Substitutions in an antibody Fv against the phosphocarrier protein HPr

Target, HPr from Actinomycetes: MTATRTVTIADPQGLHARPAADFVTASRDFECDLEIQVGDKSGNCKSLLSVLKLGIAHGTLVTLQATGADEERAVTELAELLGHQVQGTSSP

Starting Fv: VH: EVQLVESGGGLVKPGGSLKLSCAASGFDLEDSIMSWVRQTPEKRLEWVAMIGVVGSRKYYPDSVKGRFTISRDNAKNTLYLQMSSLRSEDTAMYYCARVYVPNSFSYWGQGTLVTVSS VL: DIQMTQSPASQSASLGESVTITCLASQTIGEYLAWYQQKPGKSPQLLIYAASYLYDGVPSRFSGSGSGTKFSFKISSLQAEDFVSYYCQQSGGSVPTFGGGTKLEIK

Here is the predicted structure of the unmutated complex.
């Protein structure tokens, strides 16, 4: 089905420049489809242009959504990369 | 201004088919996770379909899986719901909705009524 | 699927009072809960997301709290326009599900 994880962006630069490139590179190592959502907008985690277009700042609440065989590992590892999980988070 | 306008509802017999449309304006559909949510005559709200931004990933509850197909045409900024093998329990007001973090529904259209009856 | 039990189904109150509506989830959903208002003849409108975050443009008299399985929604100082229906919705599981709704009626 799908795995979901909500996290607050810890990097002081947000998800721009080097942090965005690192996140996209890490995302491409997973087989599952990966989306990142901020507010009303979403983007493909494996596309640098899509991630940069979102303009994600430090301290922003984002949601990762993964669908595929490695979906739980993907959201766990990528959320760790991005920062602090929202209090009380639990995957199914 | 964000607007979602549904159309294509109507009266259909059990076993029939219907295609709903949702015209979006004020934002690019390709940048949004979109959904269909229905409200039954008993006022129960039920999620029925979701489409992601990646590879046209589509999600359905078991109650409609195999019968309903969500799709989008980003060039026309329009969301669709193809419904087939319709049953009386599919009678509802159908809303298209823009998904907000974390998987809540921030914008809803006015709805289009689907009635399935003999 | 995660079942949401919303209570009460209906509630009477007077202008200026406060009311609390609750939702119980059949399994933990973290803070993945939203609250909606629905006026007669209209579609639902998002009020609260992630259990306690006020959606843009929503008056501060609306608030939400809770985590895990128990969630509360409060309206302080009720206004005439608040006497409509309210729904919770979880997104902690793979299938979003809604509570049964609460109709708020003026005394």
């Amino acid at each position: 089905m799908t795995a979901t994880r909500t996290v607050t962006i810890a990097d002081p630069q947000g998800l721009h420049a080097r942090p965005a490139a690192d996140f996209v590179t890490a995302s491409r190592d997973f087989e599952c489809d990966l989306e990142i959502q901020v507010g009303d907008k979403s983007g493909n985690c494996k596309s640098l242009l899509s991630v940069l277009k979102l303009g994600i700042a430090h301290g922003t609440l984002v949601t990762l959504q993964a669908t595929g065989a490695d979906e739980e590992r993907a959201v766990t590892e990528l959320a760790e990369l991005l920062g602090h999980q929202v209090q009380g988070t639990s995957s199914p | 201004e964000v607007q979602l306008v549904e159309s294509g509802g109507g009266l259909v017999k059990p076993g029939g088919s219907l295609k709903l449309s949702c015209a979006a304006s004020g934002f690019d559909l390709e940048d949004s996770i979109m959904s269909w949510v229905r409200q039954t005559p008993e006022k129960r709200l039920e999620w029925v379909a979701m489409i992601g931004v990646v590879g046209s990933r589509k999600y359905y509850p078991d109650s409609v899986k195999g019968r309903f197909t969500i799709s989008r045409d980003n060039a026309k900024n329009t969301l669709y719901l193809q419904m087939s093998s319709l049953r009386s329990e599919d009678t509802a007001m159908y809303y298209c909705a823009r998904v907000y973090v974390p998987n809540s529904f921030s914008y809803w259209g006015q709805g289009t009524l689907v009635t399935v009856s003999s | 699927d995660i079942q949401m039990t919303q209570s009460p189904a209906s509630q009477s109150a007077s202008l200026g009072e406060s009311v609390t509506i609750t939702c119980l989830a059949s399994q933990t959903i973290g803070e993945y809960l939203a609250w909606y208002q629905q006026k007669p003849g209209k579609s639902p409108q998002l009020l609260i997301y992630a259990a306690s975050y006020l959606y843009d443009g929503v008056p501060s008299r609306f608030s939400g709290s809770g985590s895990g399985t128990k969630f509360s929604f409060k309206i302080s100082s009720l206004q005439a326009e608040d006497f409509v229906s309210y729904y919770c919705q979880q997104s902690g599981g793979s299938v979003p599900t809604f509570g049964g709704g609460t109709k708020l009626e003026i005394k």

The site centred on the target's strand residues D33, E35, Q37, S42, V62, T63, Q65 and T67 and the loop at G39 and D40. The heavy-chain CDRs made most of the contacts, while light Y32 reached target T6 and T89.

All structures and binding effects here were computed, and none was measured. Numbering runs sequentially along each chain, and binder residues are marked heavy or light. Each step was compared with the baseline, the best design up to that point.

Step 1 combined heavy S32Y and light Y32F, and predicted affinity declined. Heavy S32 had hydrogen-bonded to the backbone of target D40, and light Y32 to that of target T6. The pair added bulk at one position and removed a hydroxyl at the other, but the complex could not be modelled reliably, and neither could be singled out.

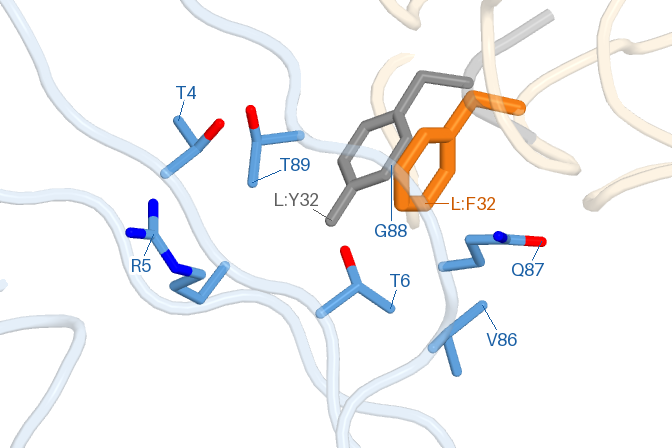
Light Y32F near target T6 and T89, with the old side chain gray, the new one orange and target residues blue. These views use one predicted model apiece and draw its polar contacts as dashes; the description keeps to bonds found in a majority of the models.

In step 2, heavy Y100L performed worse than the baseline in the prediction. The CDR-H3 tyrosine had rested against target G39 and D40. No dependable pose emerged for leucine, so a preference for a flat ring over this loop was only an inference.

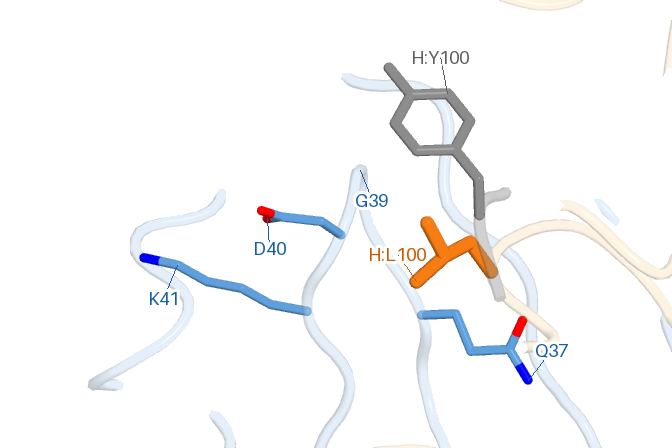
Heavy Y100L beside target G39 and D40.

Step 3, heavy V101L, brought a predicted loss of affinity. Valine had sat among target Q37, G39, V62 and T63, with a backbone hydrogen bond to G39. The variant's placement was uncertain, but extra hydrocarbon alone apparently did not suit this spot.

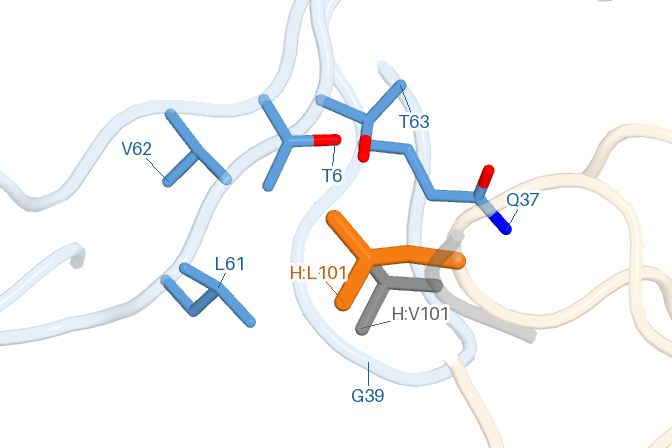
Heavy V101L among target Q37, G39, V62 and T63.

With heavy G52S in step 4, binding was predicted to be better. Glycine in CDR-H2 had only grazed target E35, and serine grazed E35 and Q65. Elsewhere, heavy I33, Y59 and V101 gained packing, while heavy V53 lost some and heavy D31 lost its salt bridge to target K53. The benefit may therefore have been indirect. This variant became the baseline.

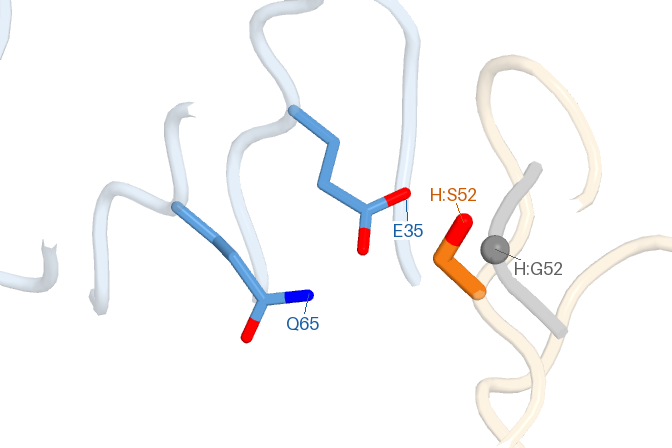
Heavy G52S near target E35 and Q65.

Step 5 made heavy R57Y, Y100N, V101G and N103T, and modelled binding deteriorated sharply. The set removed the arginine's salt bridge to target D33 and the side chains covering the region around target G39. With no credible pose, the loss could not be apportioned.

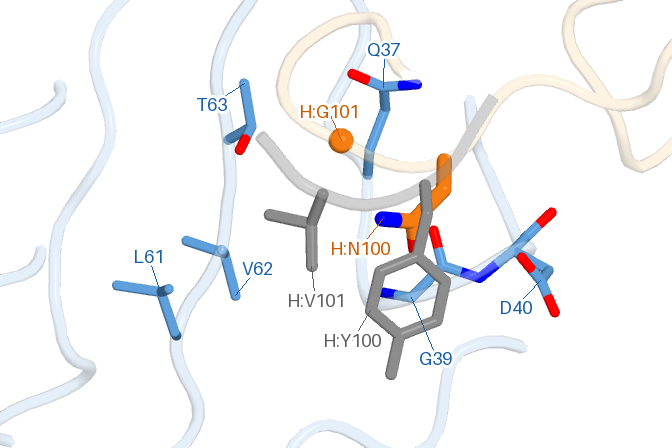
Heavy V101G and Y100N near target Q37, G39, D40 and T63.

According to the model, heavy R98Q in step 6 left affinity about the same. Glutamine still lay against target D40 but lacked arginine's salt bridge, and heavy S106 lost its hydrogen bond to D40. New light-chain contacts with target V86, Q87 and G88 may have compensated. The baseline kept arginine.

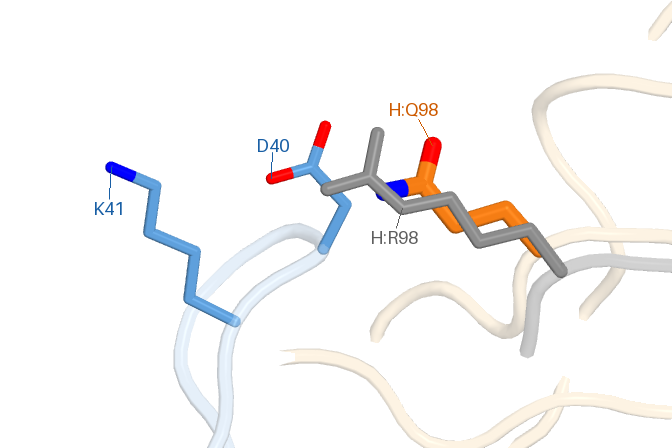
Heavy R98Q beside target D40 and K41.

Step 7 paired heavy V101Q with light E31V, and computed affinity improved greatly. Glutamine kept the backbone bond to target G39 and similar packing, while adding hydrogen bonds to the backbone of target L61, V62 and T63 and to the T63 side chain. Its amide could satisfy polar groups that valine and leucine could not. Light V31 only brushed target V86 to G88, where glutamate had made no lasting contact. The contacts pointed to the glutamine, although it was never tested alone. Both were carried forward.

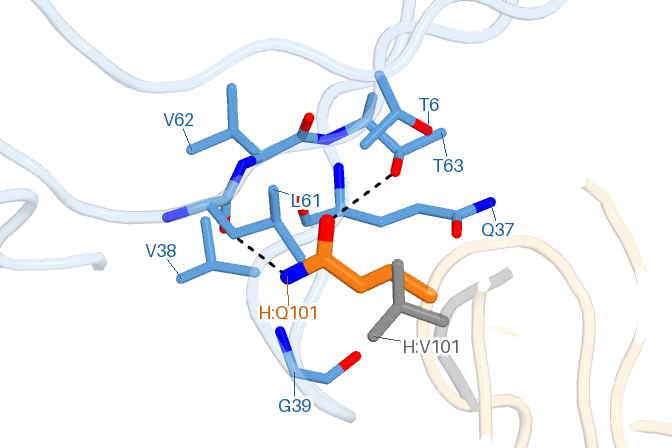
Heavy V101Q among target Q37, G39, L61, V62 and T63.

In step 8, the variant with heavy I33Q, R98F, N103I and S106R performed far worse in the model. Heavy Q33 traded isoleucine's packing for hydrogen bonds to target E35 and Q65. However, heavy F98 and R106 lost the polar bonds to target D40, and heavy I103 lost those to target Q37 and Q65. Stripping both polar patches at once probably outweighed the new bonds.

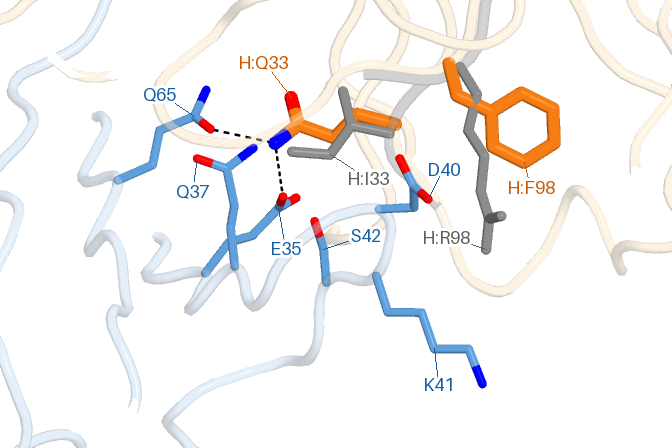
Heavy I33Q and R98F near target E35, D40 and Q65.

Step 9, heavy G55K, gave a predicted gain in affinity. Glycine had made no persistent contact, whereas lysine reached target D33 and formed a salt bridge. Pairing a positive charge with this acidic edge plausibly outweighed the contacts that heavy V53 and R57 gave up. Lysine joined the baseline.

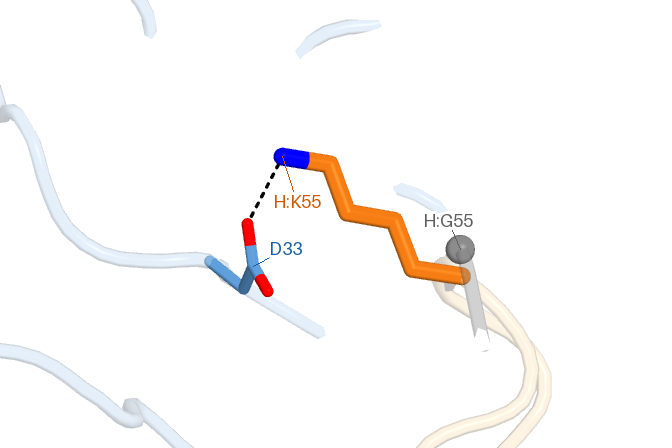
Heavy G55K beside target D33.

With heavy I33T, S56D and Y100H and light P96L in step 10, binding was expected to be better. Threonine replaced isoleucine's packing with a hydrogen bond to target E35, and heavy S52 gained one too, as the backbone bonds from heavy V53 and V54 to E35 disappeared. Histidine kept a ring against target G39 and D40. Heavy 56 and light 96 stayed clear of the target before and after. Hydroxyls around the E35 carboxylate offered a plausible explanation, but no substitution was isolated, and the whole set entered the baseline.

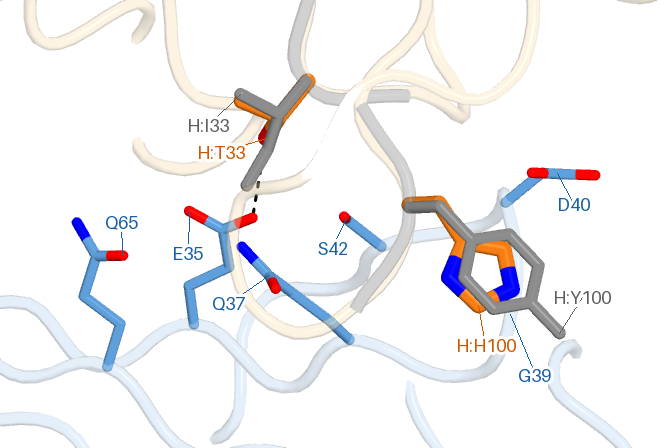
Heavy I33T and Y100H near target E35, G39 and D40.

In step 11, modelled binding held steady with heavy Y59F. The ring stayed against target T67 but lost its hydrogen bond there and its contact with target T2. Heavy R57 gained a bond to the T67 backbone, perhaps making the hydroxyl dispensable. Tyrosine was retained.

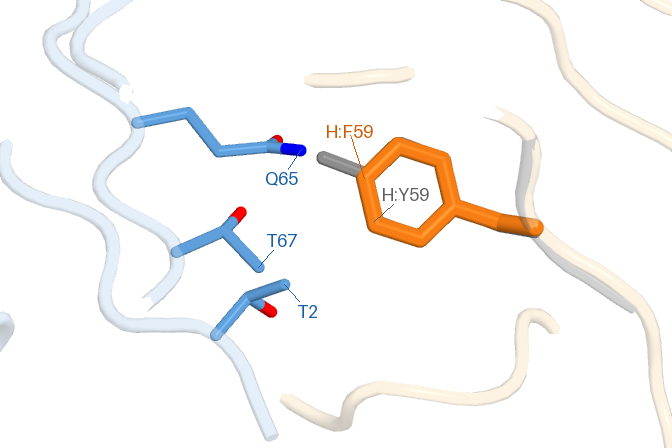
Heavy Y59F near target T2 and T67.

Light S91T, in step 12, probably left affinity unaltered, according to the model. The CDR-L3 serine had only skimmed target T4, and threonine made no consistent contact, so little was at stake. The baseline was unchanged.

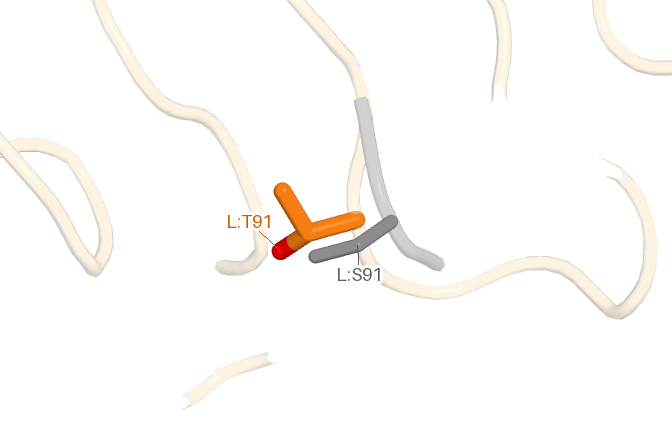
Light S91T, with no target residue close enough to be drawn.

Step 13 introduced heavy Q101L and N103Q, and predicted affinity fell steeply. The pose shifted, and leucine lay against target E35, Q37, T63 and Q65 without the former bonds to G39 and L61 through T63. Heavy Q103 merely touched target Q65, where asparagine had hydrogen-bonded to Q37 and Q65. The salt bridge from heavy K55 to target D33 also broke. These CDR-H3 amides together seemed to hold the Fv in register.

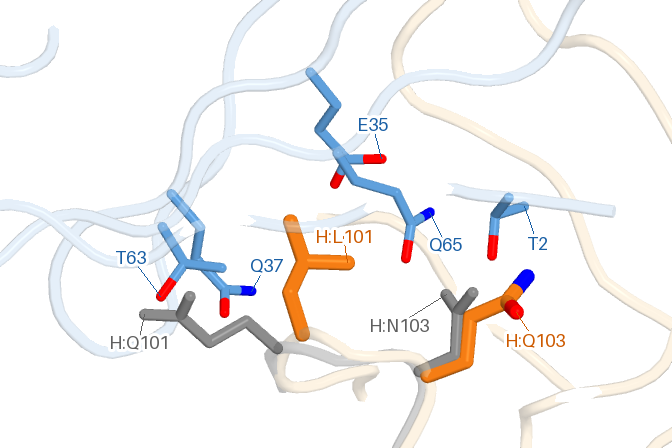
Heavy Q101L and N103Q near target Q37, T63 and Q65, with the old binder laid onto the new pose.

In step 14, heavy T33I, V54T and N103R with light Y53G performed far worse than the baseline in silico. Heavy I33 regained packing, but the side-chain bonds from heavy 33 and 52 to target E35 were lost. Heavy T54 bonded to the backbone of target L34, and heavy R103 to target T4 and Q65 while abandoning Q37. Light G53 gave up tyrosine's contact with target L61 and V86. Any of these changes could have contributed.

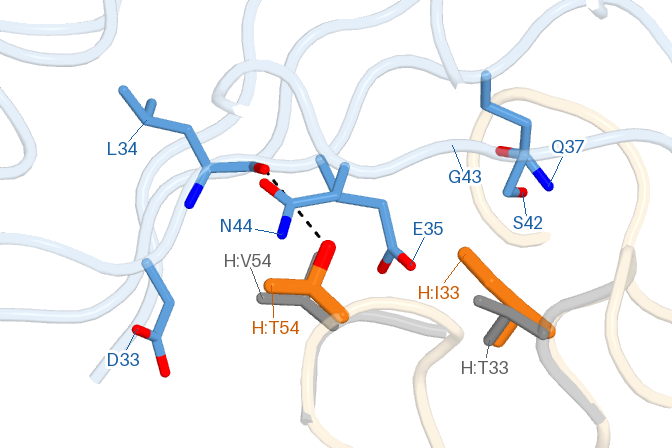
Heavy V54T and T33I near target D33, L34, E35 and N44.

Step 15, heavy N103F, showed a loss of computed affinity. Phenylalanine kept the backbone bond to target Q37 and lay against Q37 and Q65, but could not reproduce asparagine's side-chain hydrogen bonds. Every other replacement here had also lost the side-chain bond to Q37 or left the pose uncertain, suggesting that the short amide fitted best.

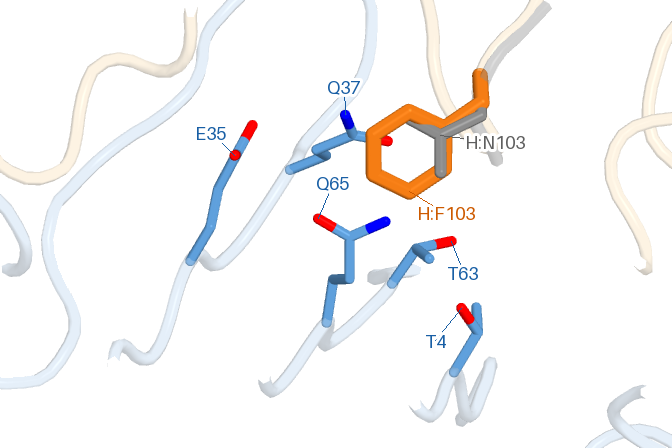
Heavy N103F beside target Q37 and Q65.

With heavy V54W in step 16, binding was predicted to be poorer. Tryptophan still met target D33 and N44 but lost valine's contact with E35. Despite new bonds from heavy T33 and V53, the bond from heavy S52 to target E35 and the heavy K55 salt bridge vanished. The large ring probably disturbed its CDR-H2 neighbours.

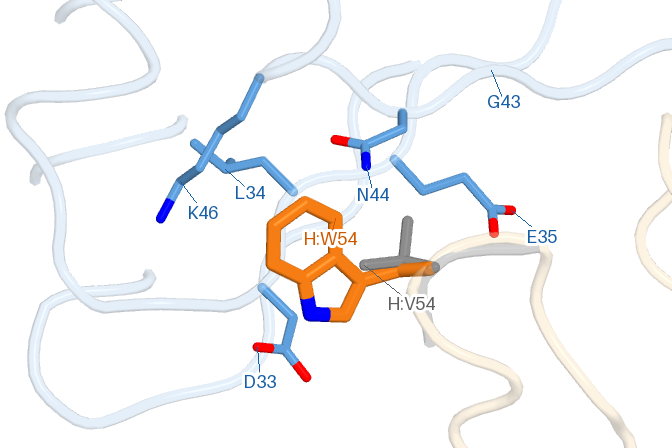
Heavy V54W near target D33, E35 and N44.

The best design was the step 10 baseline, predicted to bind far better than the start and modelled with a confident interface. It carried heavy I33T, G52S, G55K, S56D, Y100H and V101Q, and light E31V and P96L.

Final Fv: VH: EVQLVESGGGLVKPGGSLKLSCAASGFDLEDSTMSWVRQTPEKRLEWVAMISVVKDRKYYPDSVKGRFTISRDNAKNTLYLQMSSLRSEDTAMYYCARVHQPNSFSYWGQGTLVTVSS VL: DIQMTQSPASQSASLGESVTITCLASQTIGVYLAWYQQKPGKSPQLLIYAASYLYDGVPSRFSGSGSGTKFSFKISSLQAEDFVSYYCQQSGGSVLTFGGGTKLEIK

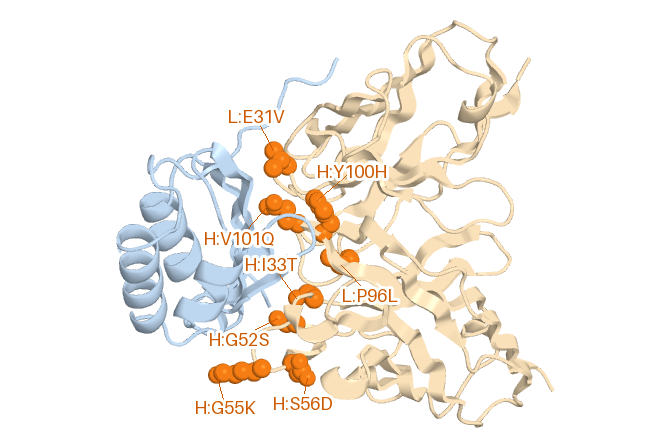
The final complex, with the target pale blue, the binder pale orange and side chains that differ from the start as orange spheres.

Overall, the predictions favored polar side chains of the right reach. In CDR-H3, that meant glutamine at heavy 101 for target L61 through T63, asparagine at heavy 103 for target Q37 and Q65, and a ring at heavy 100 over target G39 and D40. At the acidic edge, they favored lysine at heavy 55 alongside heavy R57 for target D33, small hydroxyl side chains at heavy 33 and 52 for target E35, and a compact valine at heavy 54. The preferences at heavy 33, 57 and 101 rested partly or wholly on combined substitutions. Conservative changes at heavy 59 and light 91 were tolerated, as was glutamine at heavy 98. The predictions argued against leucine at heavy 100 or 101, large aromatics at heavy 54 or 103, and removing the polar partners of target D40 and Q37 together.